# Reading an antibody interface with a cold-shock protein

An exposed phenylalanine lies on a strand of the target, a cold-shock protein from Alphaproteobacteria. With a nearby tyrosine and histidine it forms an aromatic patch, bordered by charged residues, loops and a short helix. The binder is an antibody Fv, made of a VH and a VL domain.

Target sequence: MAMGTVKWFNPTKGYGFIKPDDGGPDVFVHISAVEKAGHDNLAEGARISYEPKSGRSGKVSAEDLRIE

Starting Fv: VH: QVQLVQSGAEVKKPGASVKVSCKGSGYNFPDSTIHWVRQAPGQRLEWIGEIFPLITYTKYNQKFKGRVTLTVDISASTAYMELSSLRSEDTAVYYCARIDLRRGQDIWGQGTLVTVSS VL: DVVMTQSPLSLPVTPGEPASISCRSSQSLMYSNGKNGLNWYLQKPGQSPQLLIYGASNRASGVPDRFSGSGSGTDFTLKISRVEAEDVGVYYCMQSLHQPQTFGQGTKVEIK

The two are predicted to dock like this:
Amino acid sequence: MAMGTVKWFNPTKGYGFIKPDDGGPDVFVHISAVEKAGHDNLAEGARISYEPKSGRSGKVSAEDLRIE
Amino acid sequence: QVQLVQSGAEVKKPGASVKVSCKGSGYNFPDSTIHWVRQAPGQRLEWIGEIFPLITYTKYNQKFKGRVTLTVDISASTAYMELSSLRSEDTAVYYCARIDLRRGQDIWGQGTLVTVSS
Amino acid sequence: DVVMTQSPLSLPVTPGEPASISCRSSQSLMYSNGKNGLNWYLQKPGQSPQLLIYGASNRASGVPDRFSGSGSGTDFTLKISRVEAEDVGVYYCMQSLHQPQTFGQGTKVEIK
Repeated sequence: MAMGTVKWFNPTKGYGFIKPDDGGPDVFVHISAVEKAGHDNLAEGARISYEPKSGRSGKVSAEDLRIE
Repeated sequence: QVQLVQSGAEVKKPGASVKVSCKGSGYNFPDSTIHWVRQAPGQRLEWIGEIFPLITYTKYNQKFKGRVTLTVDISASTAYMELSSLRSEDTAVYYCARIDLRRGQDIWGQGTLVTVSS
Repeated sequence: DVVMTQSPLSLPVTPGEPASISCRSSQSLMYSNGKNGLNWYLQKPGQSPQLLIYGASNRASGVPDRFSGSGSGTDFTLKISRVEAEDVGVYYCMQSLHQPQTFGQGTKVEIK
């Protein structure tokens, strides 16, 4: 479980990015994960916990979100 | 007009690989998840996986772990599904789909019949 | 995997009469906000699937209002108020909350 701050999220395009607390690269978040958490948007600056998931490309996405 | 157009039917022997293409048009391809779903003759639909093209983010049904690779070519607006180590039970119609359950919209490709026979 | 069970599996209908299809899931499909990840598809003969209902009860774009969905949690129903000849095909429920996404067995609707 990691913590971060929503950098930006575009609900029309259906994705955004989280700035992780540990200073690593921005973490991708898809609207499908936001909807699974019971929301339809993420506010810029919101505090959020998530499970980071690495894909085959090595890029990291956020899953199992919880808005704090 | 939003469209997904798939490559033609394929006949393969067990142990071979197949790569099905899915070309999207009429929408912003990089920002839309493409799902892959198959249907064996007389059987239910089965979800294979999905890919979000912009960042090449993939999710796979673990049933296919290690045999399926989803890729995209953004410049060609084309998604690909490669299934390796084919078995006779992989005989099915393979669909790509752009599914937007938030807006209640979906577009499906026409399907690609893959036949695996010895 | 979440098991989706449809009833009936075959549904012969007379045009103009109502039809009802049941779908049960082995796990709750309810999100924390009370919405449900249950969707209905129709696959007409020789065609790709098409979305009818999403979120248990919302009609997809262009879907006639004779189609309605209801239910919550683990029990869901698709109703067709007056079946038309163009409604024949196989109806699938699909859950989109749990990975992997899974479909029901299908219910074949045909004119008797």

All structures and binding effects described here come from computer modelling, and none has been measured. Residues are numbered sequentially along each chain, without an antibody numbering scheme. Binder residues carry the label VH or VL. Each variant is built on and compared with the parent sequence, meaning the best design up to that point.

## The VL loops near the target's helix

What does VL Y31Q do in CDR-L1?

Prediction: Computed binding goes down. The tyrosine rests against target E35 and K36, at the end of the helix. Glutamine can form hydrogen bonds but has no broad ring to lay against these long side chains, which may account for the loss. The variant cannot be placed reliably on the target, so its contacts are unknown. The tyrosine stays.

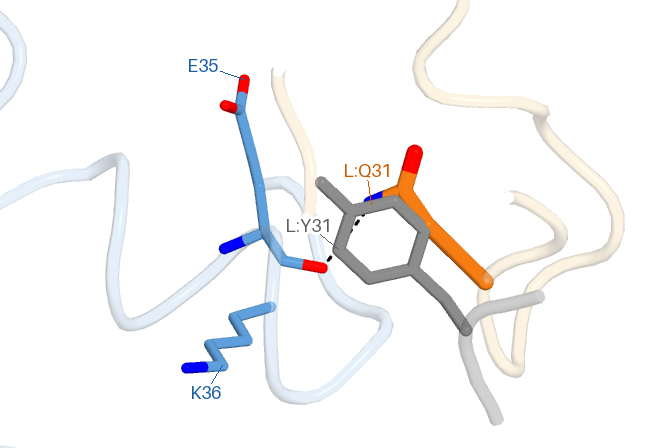
VL Y31Q beside target E35 and K36, with the old side chain in gray, the new one in orange and target residues in blue. The close-ups each come from a single predicted structure, whose polar contacts are dashed; the text goes by what most predictions agree on, which may be fewer bonds.

How does VL L97Y, in CDR-L3, compare with the parent sequence?

Prediction: The change leaves predicted binding about the same. Leucine lies against target K36, and tyrosine keeps that contact while adding a hydrogen bond to K36 through its own backbone. The larger side chain and the new bond bring no evident net gain, so leucine is retained.

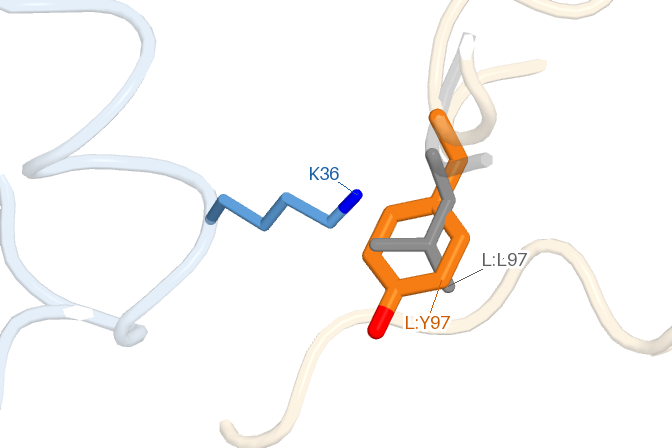
VL L97Y with target K36.

## CDR-H2 on the strands, and CDR-L3 nearby

What follows from VH I55M in CDR-H2?

Prediction: Computed binding goes up by a large margin. Isoleucine touches target F28, the phenylalanine of the aromatic patch. Methionine touches both F28 and target K59, probably because its longer, unbranched chain can lie along the ring and still reach the hydrocarbon part of the lysine.

The surroundings adjust too. VH D31 settles against target K13, VH T33 settles against target H30, and VH E50 gains a hydrogen bond to target S32. Meanwhile VH L54 leaves target Y15, and VH Y60 loses its hydrogen bond to target R56. This variant becomes the parent sequence.

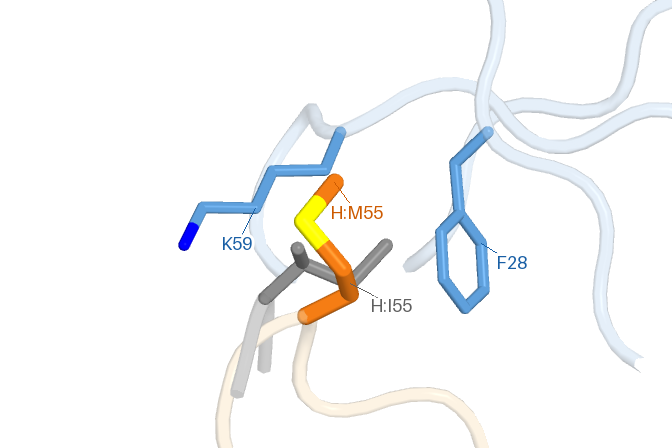
VH I55M with target F28 and K59.

What happens when VL S96D puts an acid in CDR-L3?

Prediction: The variant is a poorer predicted binder. Serine only grazes target E35, and aspartate makes no lasting contact with the target. VL Y31 loses a hydrogen bond to E35, and VH D31 no longer rests on target K13 and Y15. Repulsion between the new carboxylate and E35 is a plausible cause. The change is dropped.

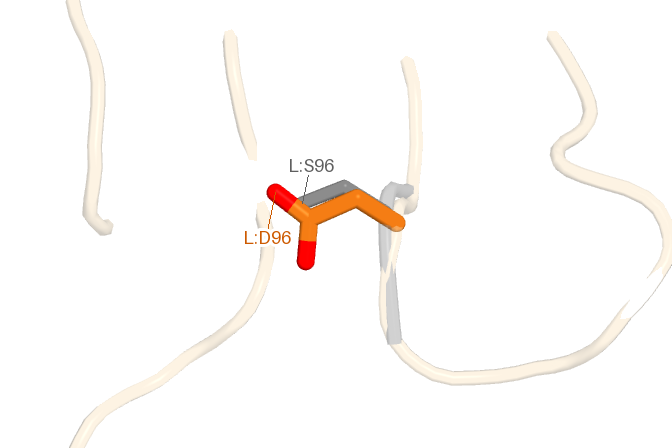
VL S96D, with the old binder laid onto the new pose.

Does removing a methyl group with VH T56S matter?

Prediction: Modelled binding is essentially unchanged. Both threonine and serine make only glancing contact with target S57, so this CDR-H2 methyl group seems to contribute little. VH Y57 gains a hydrogen bond to target S32 and packing against target E63, while VH D31 loses its packing against target K13. The parent sequence keeps threonine.

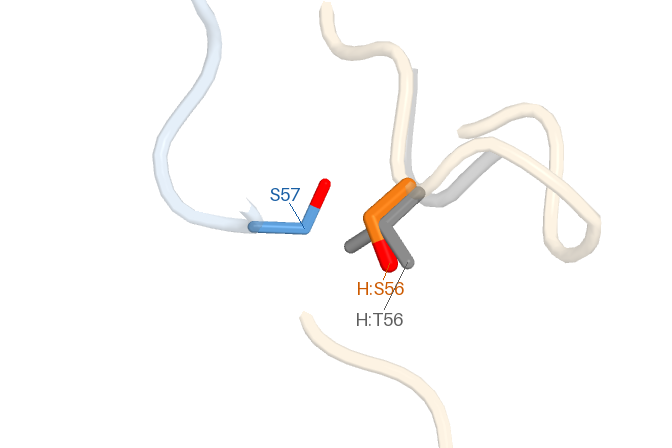
VH T56S with target S57.

How does VH Y57K, which trades a CDR-H2 ring for a positive charge, fare?

Prediction: Computed binding goes down steeply. Tyrosine covers target F28, H30 and S61 and forms a hydrogen bond to target E63. Lysine still reaches F28 and S61 and makes a salt bridge with E63, but it loses H30. Among other shifts, VH T33 also loses its packing against H30, and the bond from VH E50 to target S32 disappears. The new charge pair apparently cannot replace a ring spread over the aromatic patch, and the change is not kept.

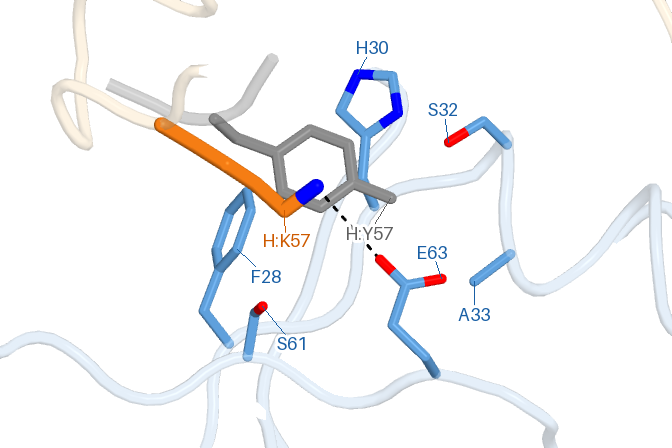
VH Y57K among target F28, H30, S32, A33, S61 and E63.

What is the effect of VH F52L, in the same loop?

Prediction: This is a much poorer predicted binder. Phenylalanine sits against target Y15, F28 and H30, and leucine touches the same residues, so the list of partners does not explain the drop. Nearby, VH D31 exchanges packing against Y15 for a hydrogen bond. One reasonable inference is that a flat aromatic face fits among the target's rings better than a smaller, branched side chain. Phenylalanine stays.

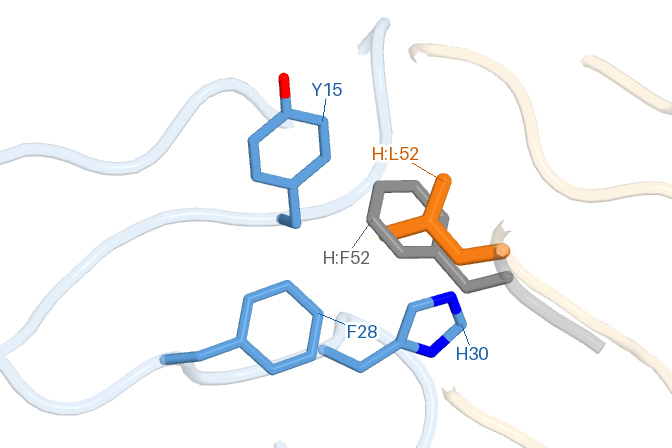
VH F52L with target Y15, F28 and H30.

And what of isoleucine at that position, VH F52I?

Prediction: Expected binding is greatly reduced. No dependable structure emerges, so the fate of the contacts with target Y15, F28 and H30 is unknown. Together with the leucine variant, this suggests that hydrophobic character alone is insufficient here, and that the ring's size or shape matters. The parent sequence stands.

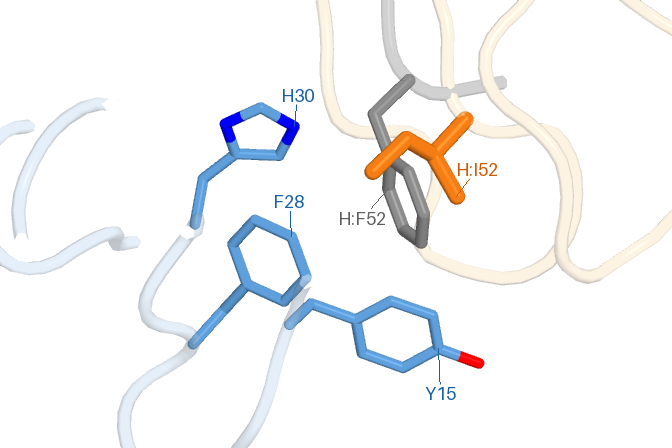
VH F52I with target Y15, F28 and H30.

What does a different ring do at VH position 57, with Y57H?

Prediction: Computed binding goes down sharply. Histidine keeps target F28 and S61 but loses both the contact with target H30 and the hydrogen bond to target E63. The Fv also shifts on the target, and VH D31 and VH T33 lose packing contacts. Lysine and histidine both give up H30, which suggests that the position needs tyrosine's combination of breadth and reach. Tyrosine is retained.

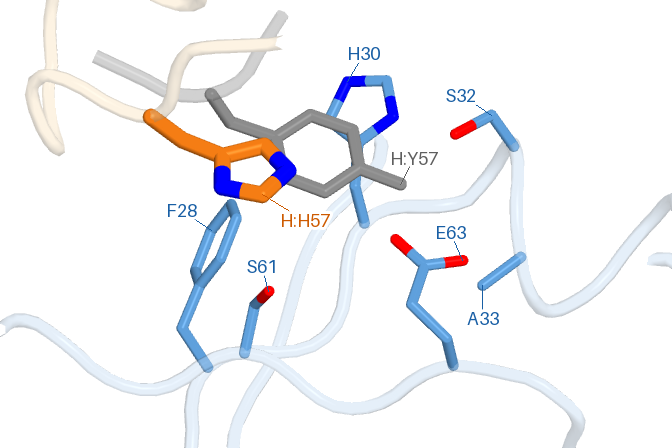
VH Y57H among target F28, H30, S32, A33, S61 and E63.

How does the interface respond to VH M55D?

Prediction: The variant is a far poorer predicted binder. Methionine lies against target F28 and K59, whereas the aspartate variant's placement is too uncertain to assign contacts. An acid could in principle pair with the lysine, but aspartate is short and costly to bury beside a phenyl ring. The order of methionine, then isoleucine, then aspartate fits a preference for a long nonpolar side chain. Methionine stays.

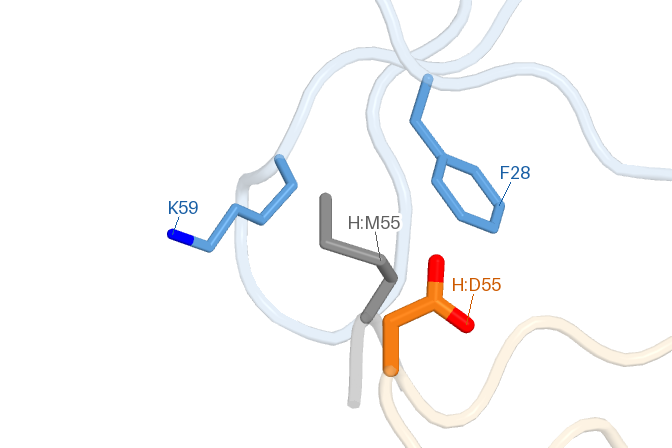
VH M55D with target F28 and K59.

What comes of VH E50Y, at the start of CDR-H2?

Prediction: Modelled binding is reduced. Glutamate forms a hydrogen bond to target S32 in the helix. Tyrosine also bonds to S32 and presses against both it and target H30, while VH T33 loses its packing against H30. The ring may be crowding a neighbor out of a useful position, so added contacts need not mean a better fit. The change is set aside.

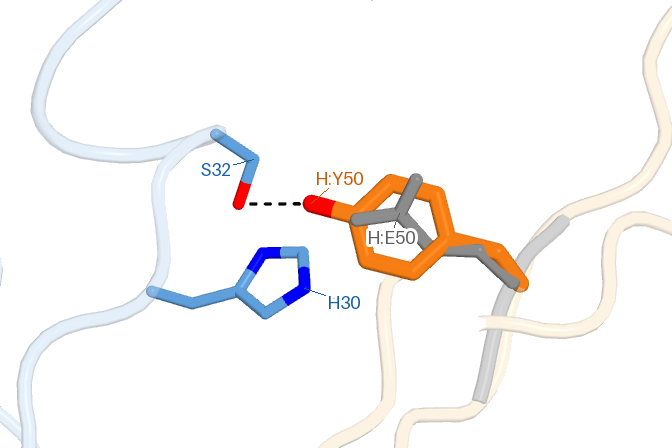
VH E50Y with target H30 and S32.

## CDR-H1, CDR-H3 and CDR-L1 around the patch

What does VH D31W do in CDR-H1?

Prediction: Computed binding goes down. Aspartate rests against target K13 and Y15 and forms a salt bridge with K13. Tryptophan keeps only the contact with Y15. At this edge of the aromatic patch, pairing with the lysine appears to be worth more than a large ring, and aspartate is retained.

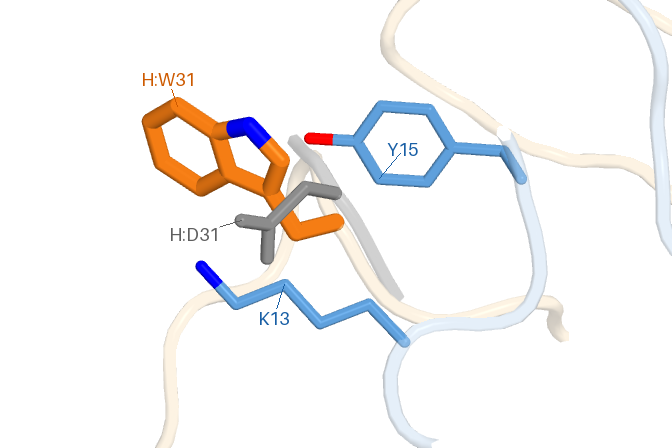
VH D31W with target K13 and Y15.

How does VL Y31H compare with the parent sequence?

Prediction: It is a poorer predicted binder. In the current parent sequence, tyrosine forms a hydrogen bond to target E35 and lies against target E35, H39 and D40. Histidine bonds to the backbone of E35 and touches E35 and target G38, leaving H39 and D40 behind. Several VH contacts rearrange as well. Since glutamine also falls short, tyrosine's larger ring and distant hydroxyl probably help span the helix end and the following loop. The change is dropped.

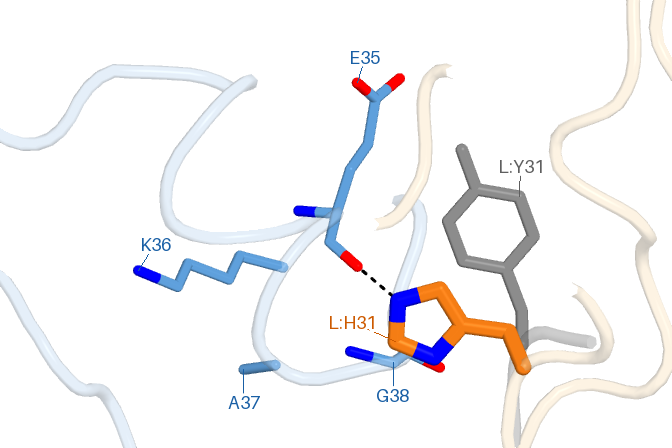
VL Y31H with target E35, K36, A37 and G38, the old binder laid onto the new pose.

What happens when VH D100E lengthens an acid in CDR-H3?

Prediction: Expected binding is improved. Aspartate merely brushes target T12, while glutamate forms a salt bridge with target K13. The extra methylene seems to bring the same charge within reach of the lysine. VH R102 loses its hydrogen bond to the backbone of target P11, but the overall balance is favorable. VH D100E joins VH I55M in the parent sequence.

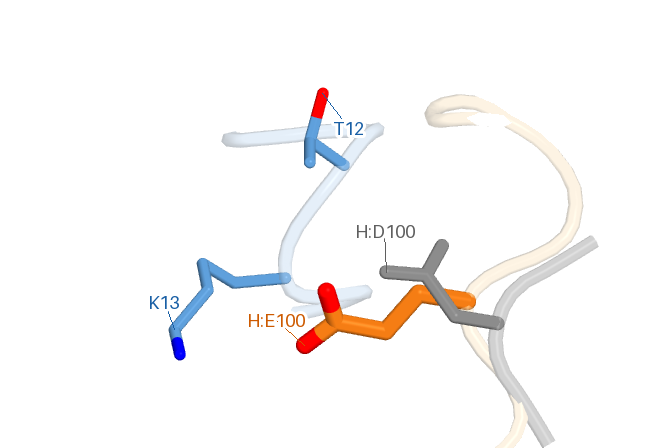
VH D100E with target T12 and K13.

Does adding a methyl group with VL G37A matter?

Prediction: Computed binding goes up. Neither glycine nor alanine holds a steady contact with the target, so contacts do not explain the gain. Alanine restricts the backbone more than glycine and might steady CDR-L1, though that is conjecture. The change is carried into the parent sequence.

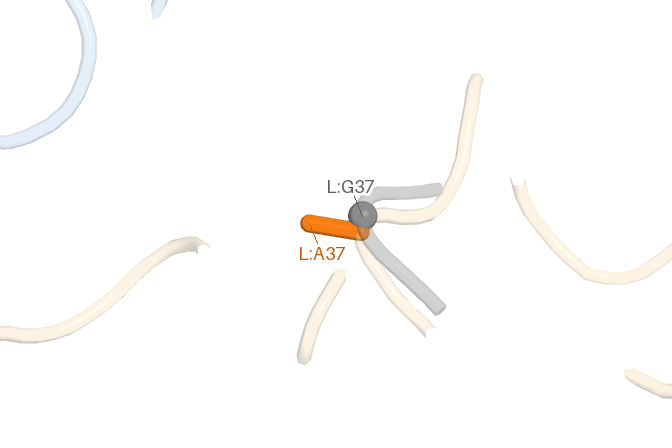
The site of VL G37A.

What is the effect of VL S32T, also in CDR-L1?

Prediction: Modelled binding is effectively unchanged. Serine forms hydrogen bonds to the backbone of target G38 and to target H39. Threonine preserves these and adds packing against both residues. VH R102 also picks up contacts with target D40, and VL Y31 with G38, without a clear benefit. Either small hydroxyl side chain seems to serve, and the parent sequence keeps serine.

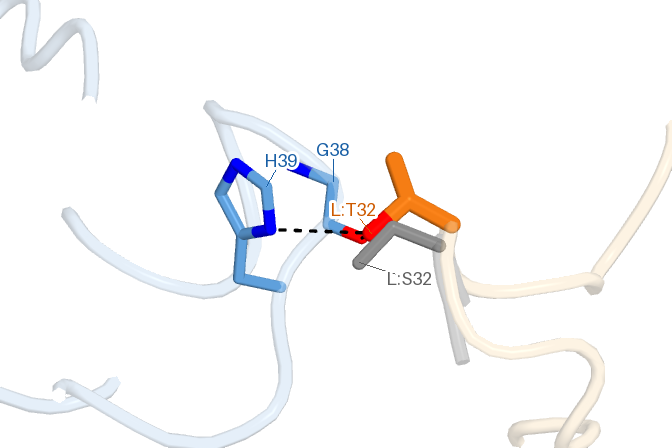
VL S32T with target G38 and H39.

How does VH T33S, in CDR-H1, fare?

Prediction: Computed binding goes down a long way. Both threonine and serine form a hydrogen bond to target H30, so that bond does not explain the difference. Elsewhere, VH D31 loses packing against target K13, VH E50 loses its bond to target S32, and VH R102 trades packing against target P11 for a bond to its backbone. VH L54 and VH Y57 gain contacts. Threonine's methyl group may orient the hydroxyl and support its neighbors, a role serine could not fill. Threonine stays.

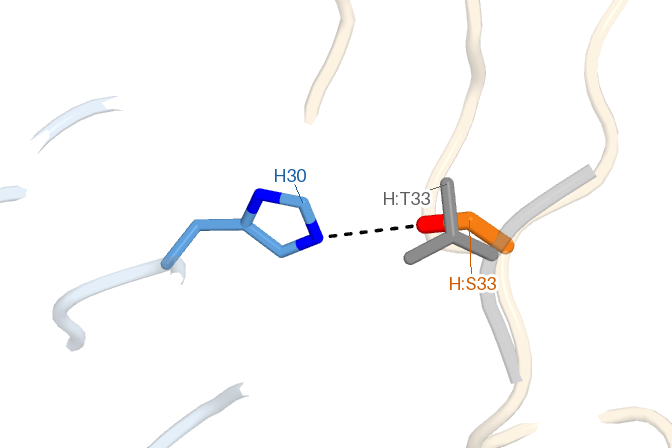
VH T33S with target H30.

## The whole interface

The best design in the series carries VH I55M, VH D100E and VL G37A. It is a far better predicted binder than the starting Fv, and its interface is modelled with confidence.

Final Fv: VH: QVQLVQSGAEVKKPGASVKVSCKGSGYNFPDSTIHWVRQAPGQRLEWIGEIFPLMTYTKYNQKFKGRVTLTVDISASTAYMELSSLRSEDTAVYYCARIELRRGQDIWGQGTLVTVSS VL: DVVMTQSPLSLPVTPGEPASISCRSSQSLMYSNGKNALNWYLQKPGQSPQLLIYGASNRASGVPDRFSGSGSGTDFTLKISRVEAEDVGVYYCMQSLHQPQTFGQGTKVEIK

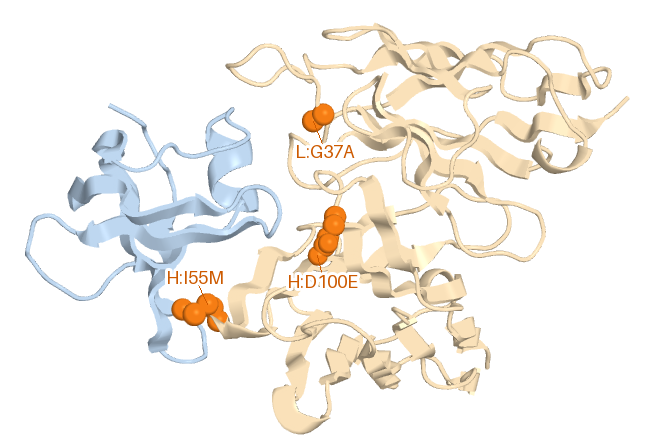
The final complex, with the target in pale blue, the binder in pale orange and the side chains of VH M55, VH E100 and VL A37 as orange spheres.

## What the target wants

At the aromatic patch of target Y15, F28 and H30, the predictions favor rings and a flexible nonpolar chain from CDR-H2. VH F52 meets the whole patch, VH Y57 extends from it to target E63, and VH M55 spans target F28 and K59. Beside them, threonine is strongly preferred to serine at VH position 33.

Around the patch, the predictions favor complementary charges and hydrogen bonds with enough reach. Acids at VH positions 31 and 100 suit the region of target K13, with glutamate preferred at 100, although its salt bridge is not evident in the final model. VH E50 suits target S32, and VL Y31 suits target E35 and the adjoining loop. Alanine is favored over glycine at VL position 37 without a steady target contact. The final model also pairs VH K59 with target E63, VH R102 with target E35 and VL K35 with target D40, but no variant tests these positions.

VH position 56 and VL positions 32 and 97 tolerate the changes tried. The predictions argue against aliphatic replacements for VH F52, lysine or histidine for VH Y57, smaller polar residues for VL Y31, aspartate at VH position 55 or VL position 96, and bulky rings in place of VH D31 or VH E50.